# Tuning an antibody Fv against a bacterial lysozyme inhibitor domain

The starting design was an antibody Fv that sat across the strands and a short helix of its target, a bacterial C-type lysozyme inhibitor domain-containing protein. All structures and binding effects here were computed, and none was measured.

Target sequence: MSISMLTGMVIFASGTVAAKEAYDGKSNFICATQGVMACVDGAICSKGQARDFDMPDFMMVDFKGKVIRAFYDGDKEATSPIKYMESSGSQLILQGVENNHGWSLAVHRESGRMNVGVSGSEVSFSLFGACQVL

Starting design: VH: QVKLVQSGAEVKKPGASVKVSCKASGYTLTKYLIAWVRQAPGQGLEWIGEIDLSSGYTNYAQKFQGRATMTADTSTSTVYMELSSLRSEDTAVYYCARRGRFLGDSFVWGQGTTVTVSS VL: DIQMTQSPSSLSASVGDRVTITCQASQDILLVLNWYQQKPGKAPKLLIYYAKTLESGVPSRFSGSGSGTDYTFTISSLQPEDIATYYCQQMNRRPYTFGGGTKVEIK

Structure prediction before any mutation:
């Protein structure tokens, strides 16, 4: 009579070379916006969804084209040039300017979590979400 | 200095179509949206829809869906709004307005185009 | 569609008076609201965006406040050049609807 132990297994995704290669500044990826915080005049903020503030639901990073492809209302596309990339740390950081506002996208190389800061002199936005390799 | 210059006044009969133009001076590529707003005599402002100049994508208020068509010619920096199956209640001043993705900055209105629908 | 109920529809006030106009949205619009001034025969002019931020060149006697569904536009000291019709517009969700307008006159 063999005794078998039933164990609950928690599968942990380990950090792999493939995960770091995915956010290496060369392979395209797509990010989904899960929430937006908009702040006006430093004193008044509101939290909502991307469509509440005319922000993209998805952002694809196109390294060959050197642009962010932003998707609104599911499939309405606009592009913004990538002006700067920092790829050497624990986060991939991309930066640019659109409609006289600076933007900075950071994606964590292991988790794929991302934030985008959008800065204007009168309003700022923070977009929160996650990315996935294409 | 960005200016929006609209086409001249139109007189149309019921059932006809009208096509109003809105030409931007001072730029050739756009990362902006053009909204269309109308105002019937003595009445308030009514949003018709908008076109995203970076993608060509359009959004219309449900009241105008199927009658309004917005297009752009980027080579001439001109946006068009066509309204079909005109009725007397479509008599209004039609405005185009440019806006950026972020409000305030770069918000500019055209001078308006009067459209009169009468038999 | 988000309905914007603006009140009053008209008002008369004296030069120097504080003038208050309200807009109520049929749902939370998350501060995404503009205020416009329109003088007869002219296109609207943006005064305030994101509920409280003054457009460049707009005098400081104009202000906006509110949150959620209830928004207020104030002229702290009415001037003769402020005779106009004022409109709110929500830009939270398409279609971007306007309030019915408030005609401001000097008595």
């Amino acid at each position: 009579m063999s005794i078998s132990m039933l164990t609950g297994m928690v599968i942990f995704a380990s950090g792999t070379v493939a995960a770091k290669e995915a956010y290496d500044g060369k392979s395209n990826f797509i990010c989904a916006t899960q929430g937006v915080m908009a702040c006006v005049d430093g004193a008044i903020c509101s939290k909502g969804q991307a469509r509440d503030f005319d922000m993209p639901d998805f952002m694809m990073v196109d390294f060959k084209g050197k642009v962010i492809r932003a998707f609104y209302d599911g499939d309405k596309e606009a592009t913004s040039p990538i002006k700067y990339m920092e790829s050497s740390g624990s986060q991939l950081i991309l930066q640019g300017v659109e409609n006289n506002h600076g933007w900075s996208l950071a994606v964590h190389r292991e988790s794929g979590r991302m934030n985008v800061g959008v800065s204007g002199s009168e309003v700022s936005f923070s977009l929160f979400g996650a990315c996935q390799v294409l | 200095q960005v200016k929006l210059v609209q086409s001249g006044a139109e007189v149309k009969k019921p059932g006809a179509s009208v096509k109003v133009s809105c030409k931007a001076s001072g730029y050739t590529l756009t990362k902006y949206l053009i909204a269309w707003v109308r105002q019937a005599p003595g009445q308030g402002l009514e949003w018709i829809g908008e076109i995203d100049l970076s993608s060509g994508y359009t959004n219309y208020a449900q009241k105008f869906q199927g009658r309004a068509t917005m297009t752009a010619d980027t080579s001439t920096s001109t946006v068009y709004m066509e309204l079909s199956s005109l009725r007397s209640e479509d008599t209004a001043v039609y405005y185009c307005a440019r806006r950026g993705r972020f409000l305030g900055d770069s918000f500019v209105w055209g001078q308006g185009t009067t459209v009169t629908v009468s038999s | 569609d988000i309905q914007m109920t603006q009140s009053p529809s008209s008002l008369s006030a004296s030069v120097g008076d504080r003038v208050t106009i309200t807009c109520q949205a049929s749902q939370d619009i998350l501060l995404v609201l503009n205020w416009y001034q329109q003088k007869p025969g002219k296109a609207p002019k943006l005064l305030i965006y994101y509920a409280k931020t003054l457009e460049s060149g707009v005098p400081s006697r104009f202000s906006g406040s509110g949150s959620g569904t209830d928004y207020t536009f104030t002229i702290s000291s009415l001037q003769p050049e402020d005779i106009a019709t004022y409109y709110c517009q929500q830009m939270n969700r398409r279609p971007y609807t306007f309030g019915g307008g408030t005609k401001v006159e000097i008595k």

Residues are numbered sequentially along each chain, with no antibody numbering scheme. Heavy Phe102 lay against target Met55, Val118 and Phe125, and light Tyr50 against target Val40, Val123 and Phe125. Light CDR-L1 covered target Ile44, Ser46 and Phe53. Around these contacts, lysines and arginines from both chains paired with target Asp41, Asp52, Asp54, Asp73 and Glu98. Each step was built on, and compared with, the best design so far, called the template.

## Heavy Gly100Tyr/light Arg94Tyr

With heavy Gly100Tyr/light Arg94Tyr, the binder was predicted to grip the target far worse. Heavy Gly100 had only grazed target Asn99, while light Arg94 had formed salt bridges with target Asp54 and Asp73. The variant could not be placed reliably. Lost charge pairing or a crowded CDR-H3 could be responsible, and the template stayed.

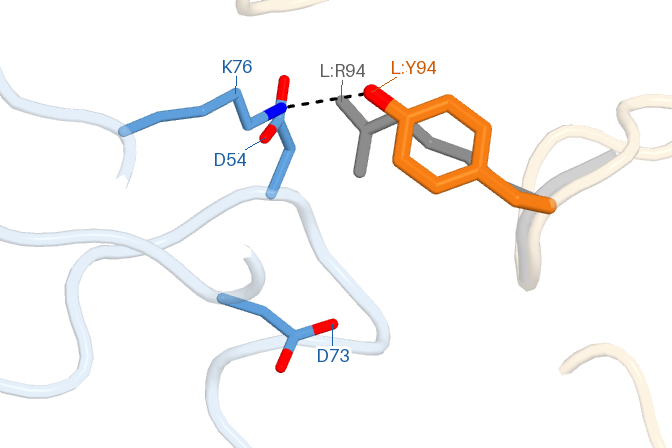
Light Arg94Tyr beside target Asp54, Asp73 and Lys76, with the old side chain gray, the new one orange and target residues blue. These views use one predicted model apiece and draw its polar contacts as dashes; the text counts only contacts that most of the models share.

## Light Tyr49Asp/Lys52Pro

Carrying light Tyr49Asp/Lys52Pro, the binder formed a much weaker predicted interaction. Framework Tyr49 had brushed target Glu122, and Lys52 had rested on target Ile44 and paired with Asp41. No dependable pose emerged. An acid near a glutamate and a proline replacing a salt bridge were both plausible liabilities, but could not be separated. Neither was kept.

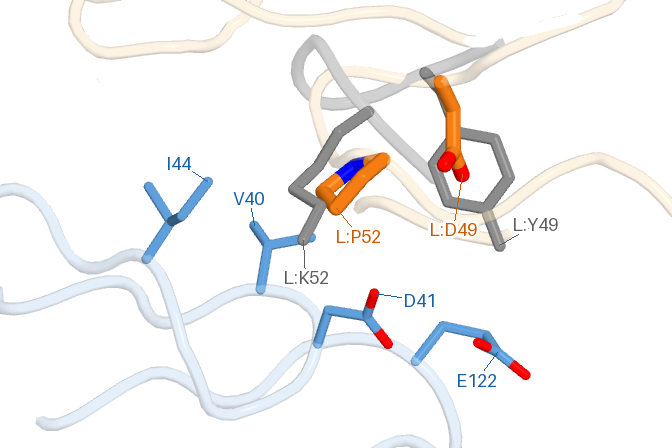
Light Tyr49Asp/Lys52Pro, laid onto the earlier design's pose, with target Val40, Asp41, Ile44 and Glu122.

## Light Asn92Ser

The light Asn92Ser variant engaged the target more strongly in the model. Asn92, in CDR-L3, had hydrogen-bonded to both the backbone and side chain of target Asp52, and serine kept only the backbone bond. Heavy Tyr57 also gained contact with target Glu77. I suspect the shorter side chain fitted more easily against the helix. This became the template.

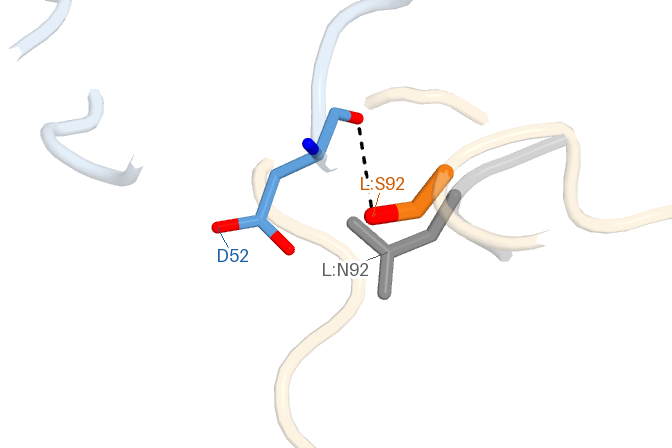
Light Asn92Ser next to target Asp52.

## Light Tyr49Asn

Predicted binding fell after light Tyr49Asn. The tyrosine's faint contact with target Glu122 disappeared, and heavy Arg101 lost its interactions with target Asp54, Tyr72 and Asn99. The ring may have helped support neighboring CDR-H3, so the template kept it.

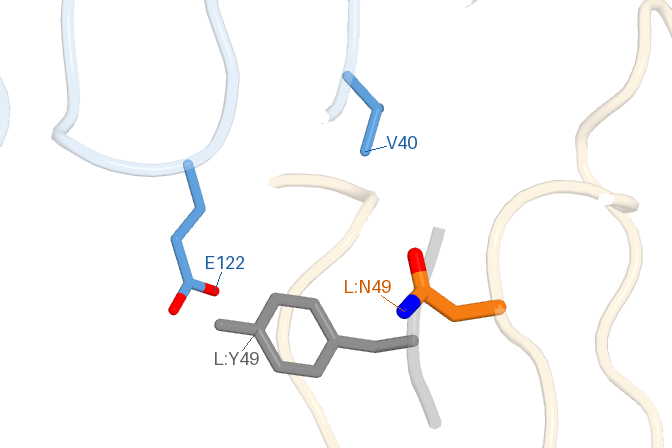
Light Tyr49Asn near target Val40 and Glu122.

## Light Leu30Phe

With light Leu30Phe, the modelled grip improved. Leucine had packed against target Ser46, Asp52 and Phe53. Phenylalanine kept the latter two and reached target Lys47 and Gly48. Its flat ring probably covered more of this surface, where glycine leaves the strand backbone exposed. Although heavy Arg101 lost its salt bridge to target Asp54, the variant became the template.

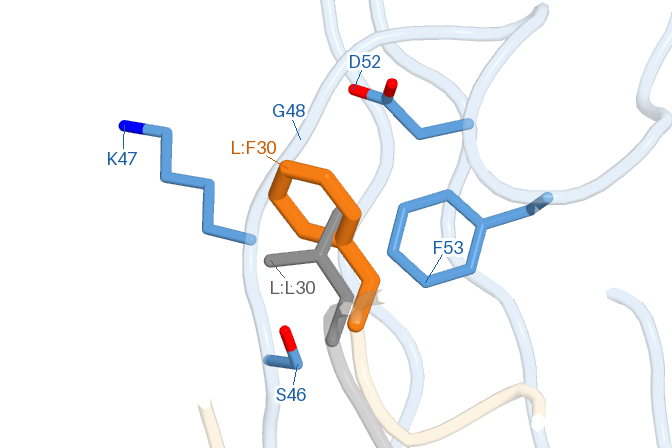
Light Leu30Phe among target Ser46, Lys47, Gly48, Asp52 and Phe53.

## Heavy Leu103Pro/light Thr53Ala

Carrying heavy Leu103Pro/light Thr53Ala, the binder formed a stronger predicted interaction. Heavy Leu103 had made no persistent contact, whereas proline settled against target Val123 and Phe125. Light Ala53 only skimmed target Glu122, where threonine had packed. Heavy CDR-H2 also gained contacts with target Gly74, Lys76 and Glu77. Proline may have stiffened CDR-H3 while adding nonpolar contact, but neither mutation was tested alone. Both entered the template.

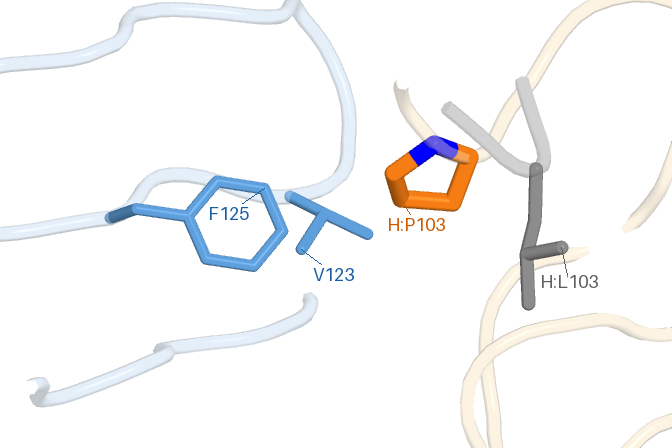
Heavy Leu103Pro with target Val123 and Phe125.

## Heavy Tyr32Asp

The heavy Tyr32Asp variant was computed to engage the target about as strongly as the template. This CDR-H1 tyrosine had just reached target Asn99, and aspartate made no lasting contact. Some CDR-H2 packing went while other heavy-chain contacts formed, perhaps an even trade. The template was unchanged.

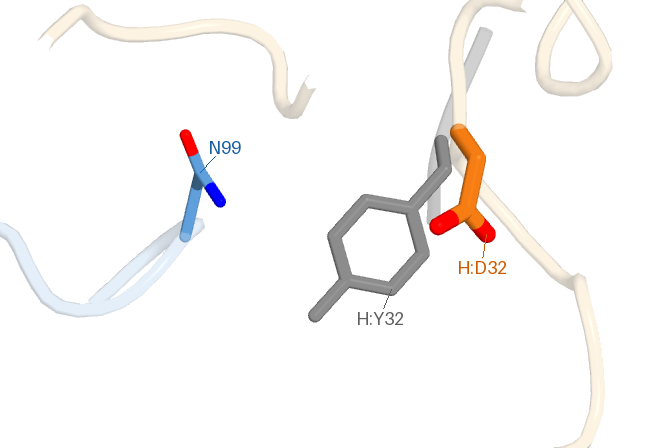
Heavy Tyr32Asp near target Asn99.

## Light Leu31Trp

Predicted binding dropped sharply after light Leu31Trp. Leucine had lain along target Ile44, Cys45 and Ser46. Tryptophan instead reached target Ala38, Cys39, Val40, Phe53 and Val123, and hydrogen-bonded to Ser46. Across the interface, heavy CDR-H2 lost packing. The broad ring may have disturbed how the Fv sat, despite its wider reach. Leucine stayed.

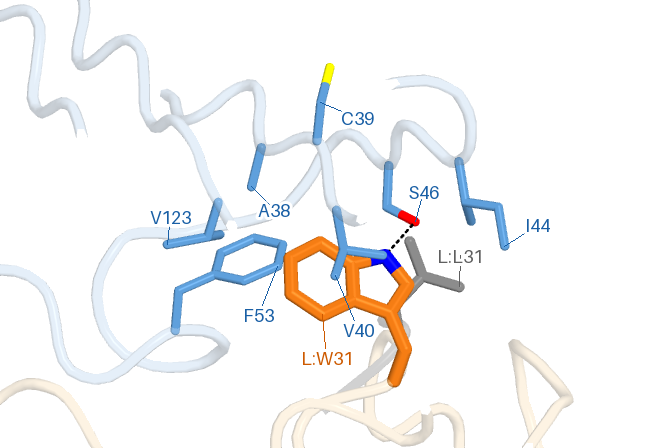
Light Leu31Trp with target Ala38, Cys39, Val40, Ile44, Ser46, Phe53 and Val123.

## Light Ser92Gln

With light Ser92Gln, the predicted grip was far worse. Serine had bonded to the backbone of target Asp52, and the glutamine variant gave no trustworthy pose. Since serine had also outperformed asparagine, I infer that there was little room here. Serine was retained.

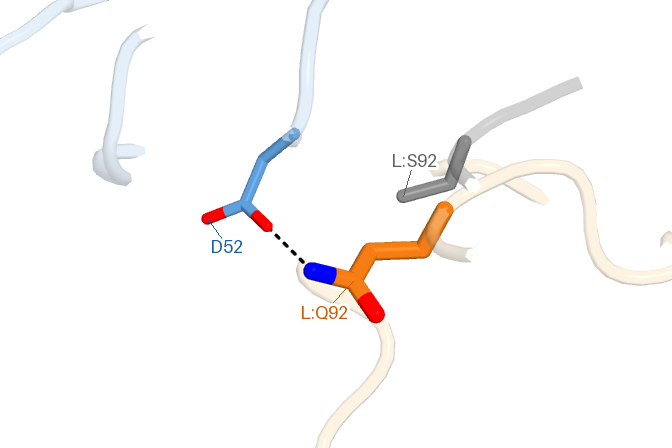
Light Ser92Gln beside target Asp52.

## Heavy Leu33Phe

Carrying heavy Leu33Phe, the binder roughly matched the template's predicted interaction. This CDR-H1 leucine had been at the fringe of target Lys76, and phenylalanine found no regular partner. Heavy Arg101 gained contact with target Tyr72 as CDR-H2 lost packing. The position seemed peripheral, and the mutation was not adopted.

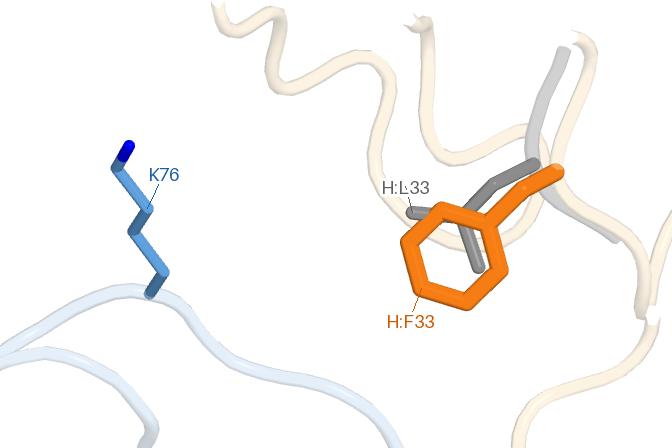
Heavy Leu33Phe near target Lys76.

## Light Phe30Ala

The light Phe30Ala variant engaged the target far less strongly in the model. Alanine kept the backbone hydrogen bond to target Ser46 and contact with Asp52 and Phe53, but could not reach Lys47 or Gly48. The pose shifted, and heavy Lys31 lost its salt bridge to target Glu98. Together with the leucine result, this suggested that the ring's reach helped anchor the Fv. Phenylalanine stayed.

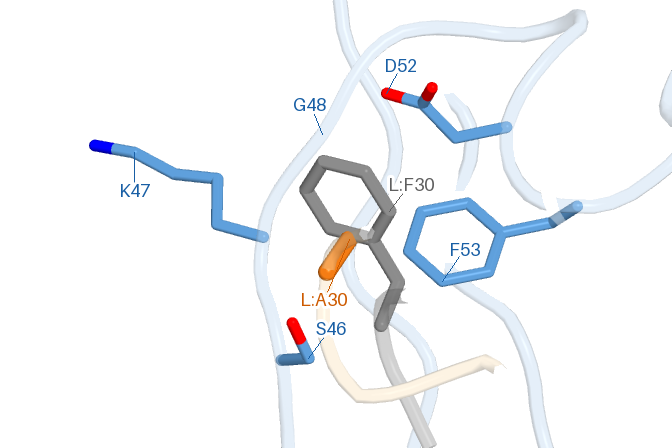
Light Phe30Ala with target Ser46, Lys47, Gly48, Asp52 and Phe53.

## Heavy Ser54Gln

Predicted binding stayed about level after heavy Ser54Gln. This CDR-H2 serine had lightly touched target Glu77 and Ala78. Glutamine packed on target Ala78 and hydrogen-bonded to the Thr79 backbone. Such a bond at the rim may do little more than replace one to water. The template stood.

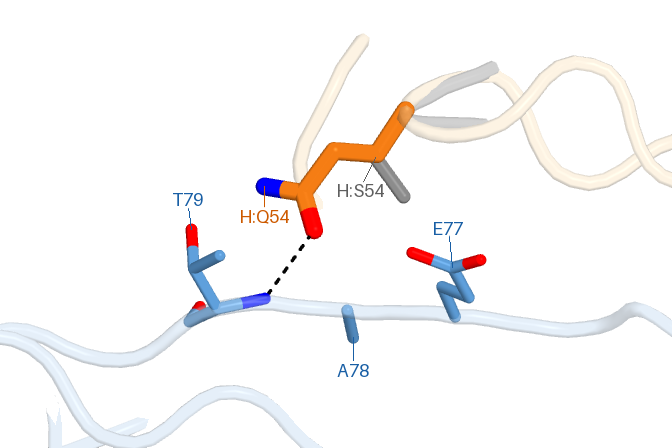
Heavy Ser54Gln beside target Glu77, Ala78 and Thr79.

## Heavy Arg101Glu

With heavy Arg101Glu, the computed grip weakened. Arginine had lain against target Ala78, its backbone bonded to target Asn99. Glutamate lost both contacts and sat near target Glu98, where repulsion was a likely cost. Heavy Pro103 also left target Val123. Arginine was kept.

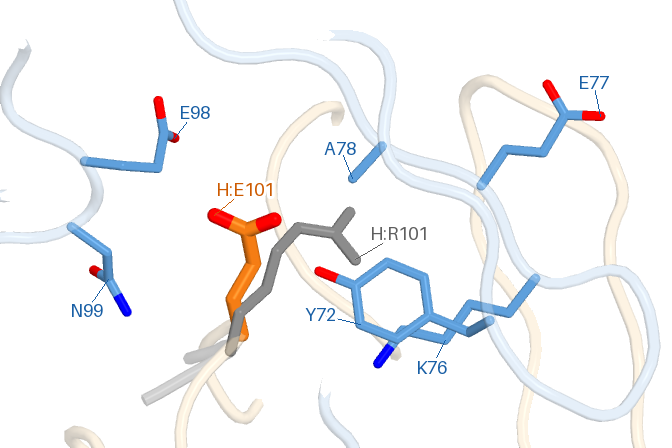
Heavy Arg101Glu among target Tyr72, Lys76, Glu77, Ala78, Glu98 and Asn99.

## Light Leu31His

Carrying light Leu31His, the binder formed a far weaker predicted interaction. Histidine kept contact with target Ile44 and hydrogen-bonded to Ser46, but lost leucine's packing on Cys45 and Ser46. As with tryptophan, a rigid ring seemed to suit this strand less than a branched aliphatic group, even with a hydrogen bond added. The template kept leucine.

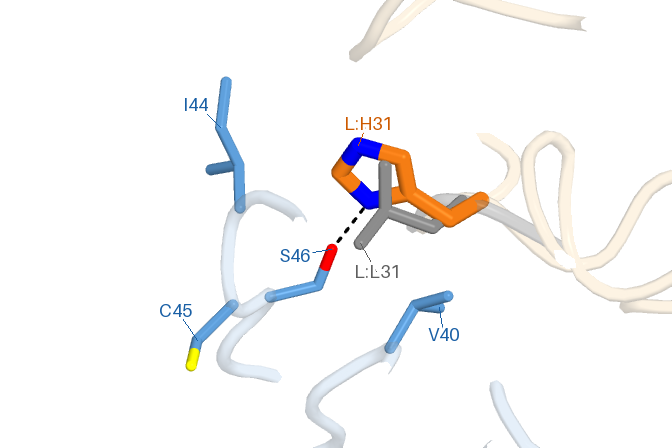
Light Leu31His with target Val40, Ile44, Cys45 and Ser46.

## Heavy Leu33Met/Asp105Pro

The heavy Leu33Met/Asp105Pro variant engaged the target less strongly in the model. Methionine packed against target Lys76, which leucine had only grazed, while position 105 in CDR-H3 made no sustained contact before or after. Heavy Lys31 lost its salt bridge to target Glu98, and heavy Arg101 its bond to target Asn99. Proline may have reshaped the loop, though either mutation could be responsible. Neither was carried forward.

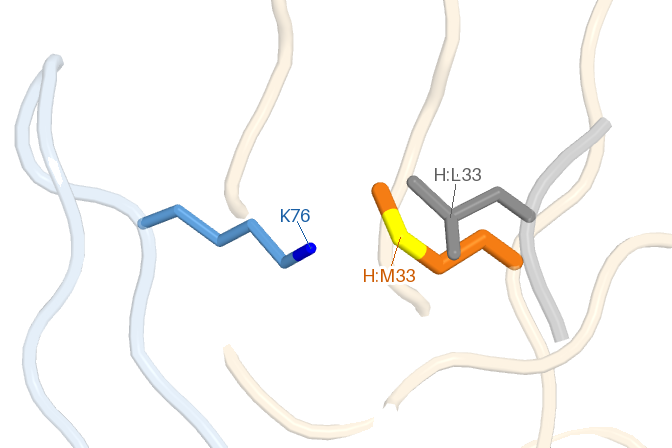
Heavy Leu33Met next to target Lys76.

## The resulting design and what the target wants

The best design carried heavy Leu103Pro and light Leu30Phe/Thr53Ala/Asn92Ser. It was predicted to bind far better than the start, with a confidently modelled interface.

Final design: VH: QVKLVQSGAEVKKPGASVKVSCKASGYTLTKYLIAWVRQAPGQGLEWIGEIDLSSGYTNYAQKFQGRATMTADTSTSTVYMELSSLRSEDTAVYYCARRGRFPGDSFVWGQGTTVTVSS VL: DIQMTQSPSSLSASVGDRVTITCQASQDIFLVLNWYQQKPGKAPKLLIYYAKALESGVPSRFSGSGSGTDYTFTISSLQPEDIATYYCQQMSRRPYTFGGGTKVEIK

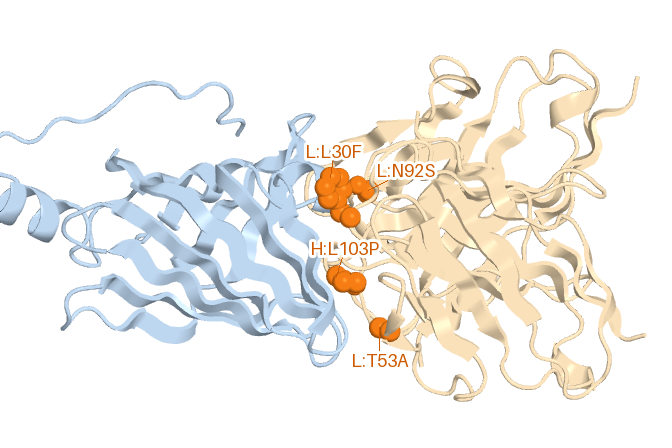
The whole final complex, with the target pale blue, the binder pale orange and side chains that differ from the start as orange spheres.

The predictions favored close, shape-matched packing. On the light chain, that meant an aromatic ring at 30 spanning target Lys47, Gly48 and Phe53, leucine at 31 along target Ile44 to Ser46, and a small hydrogen-bonding residue at 92 facing the target Asp52 backbone. Light Tyr49 was worth keeping. Heavy Phe102, heavy Pro103 and light Tyr50 covered the target's nonpolar patch of Met55, Val118, Val123 and Phe125, although the proline was only tested alongside light Ala53.

The modelled interface also kept positive charge opposite the target's acids: heavy Lys31 at Glu98, light Arg93 at Asp52, and heavy Arg99 and light Arg94 at Asp54. Heavy 32, 33 and 54 tolerated the single mutations tried, without gain. The predictions argued against rings at light 31, alanine at light 30, glutamine at light 92 and an acid at heavy 101, even where a replacement brought a new contact or hydrogen bond.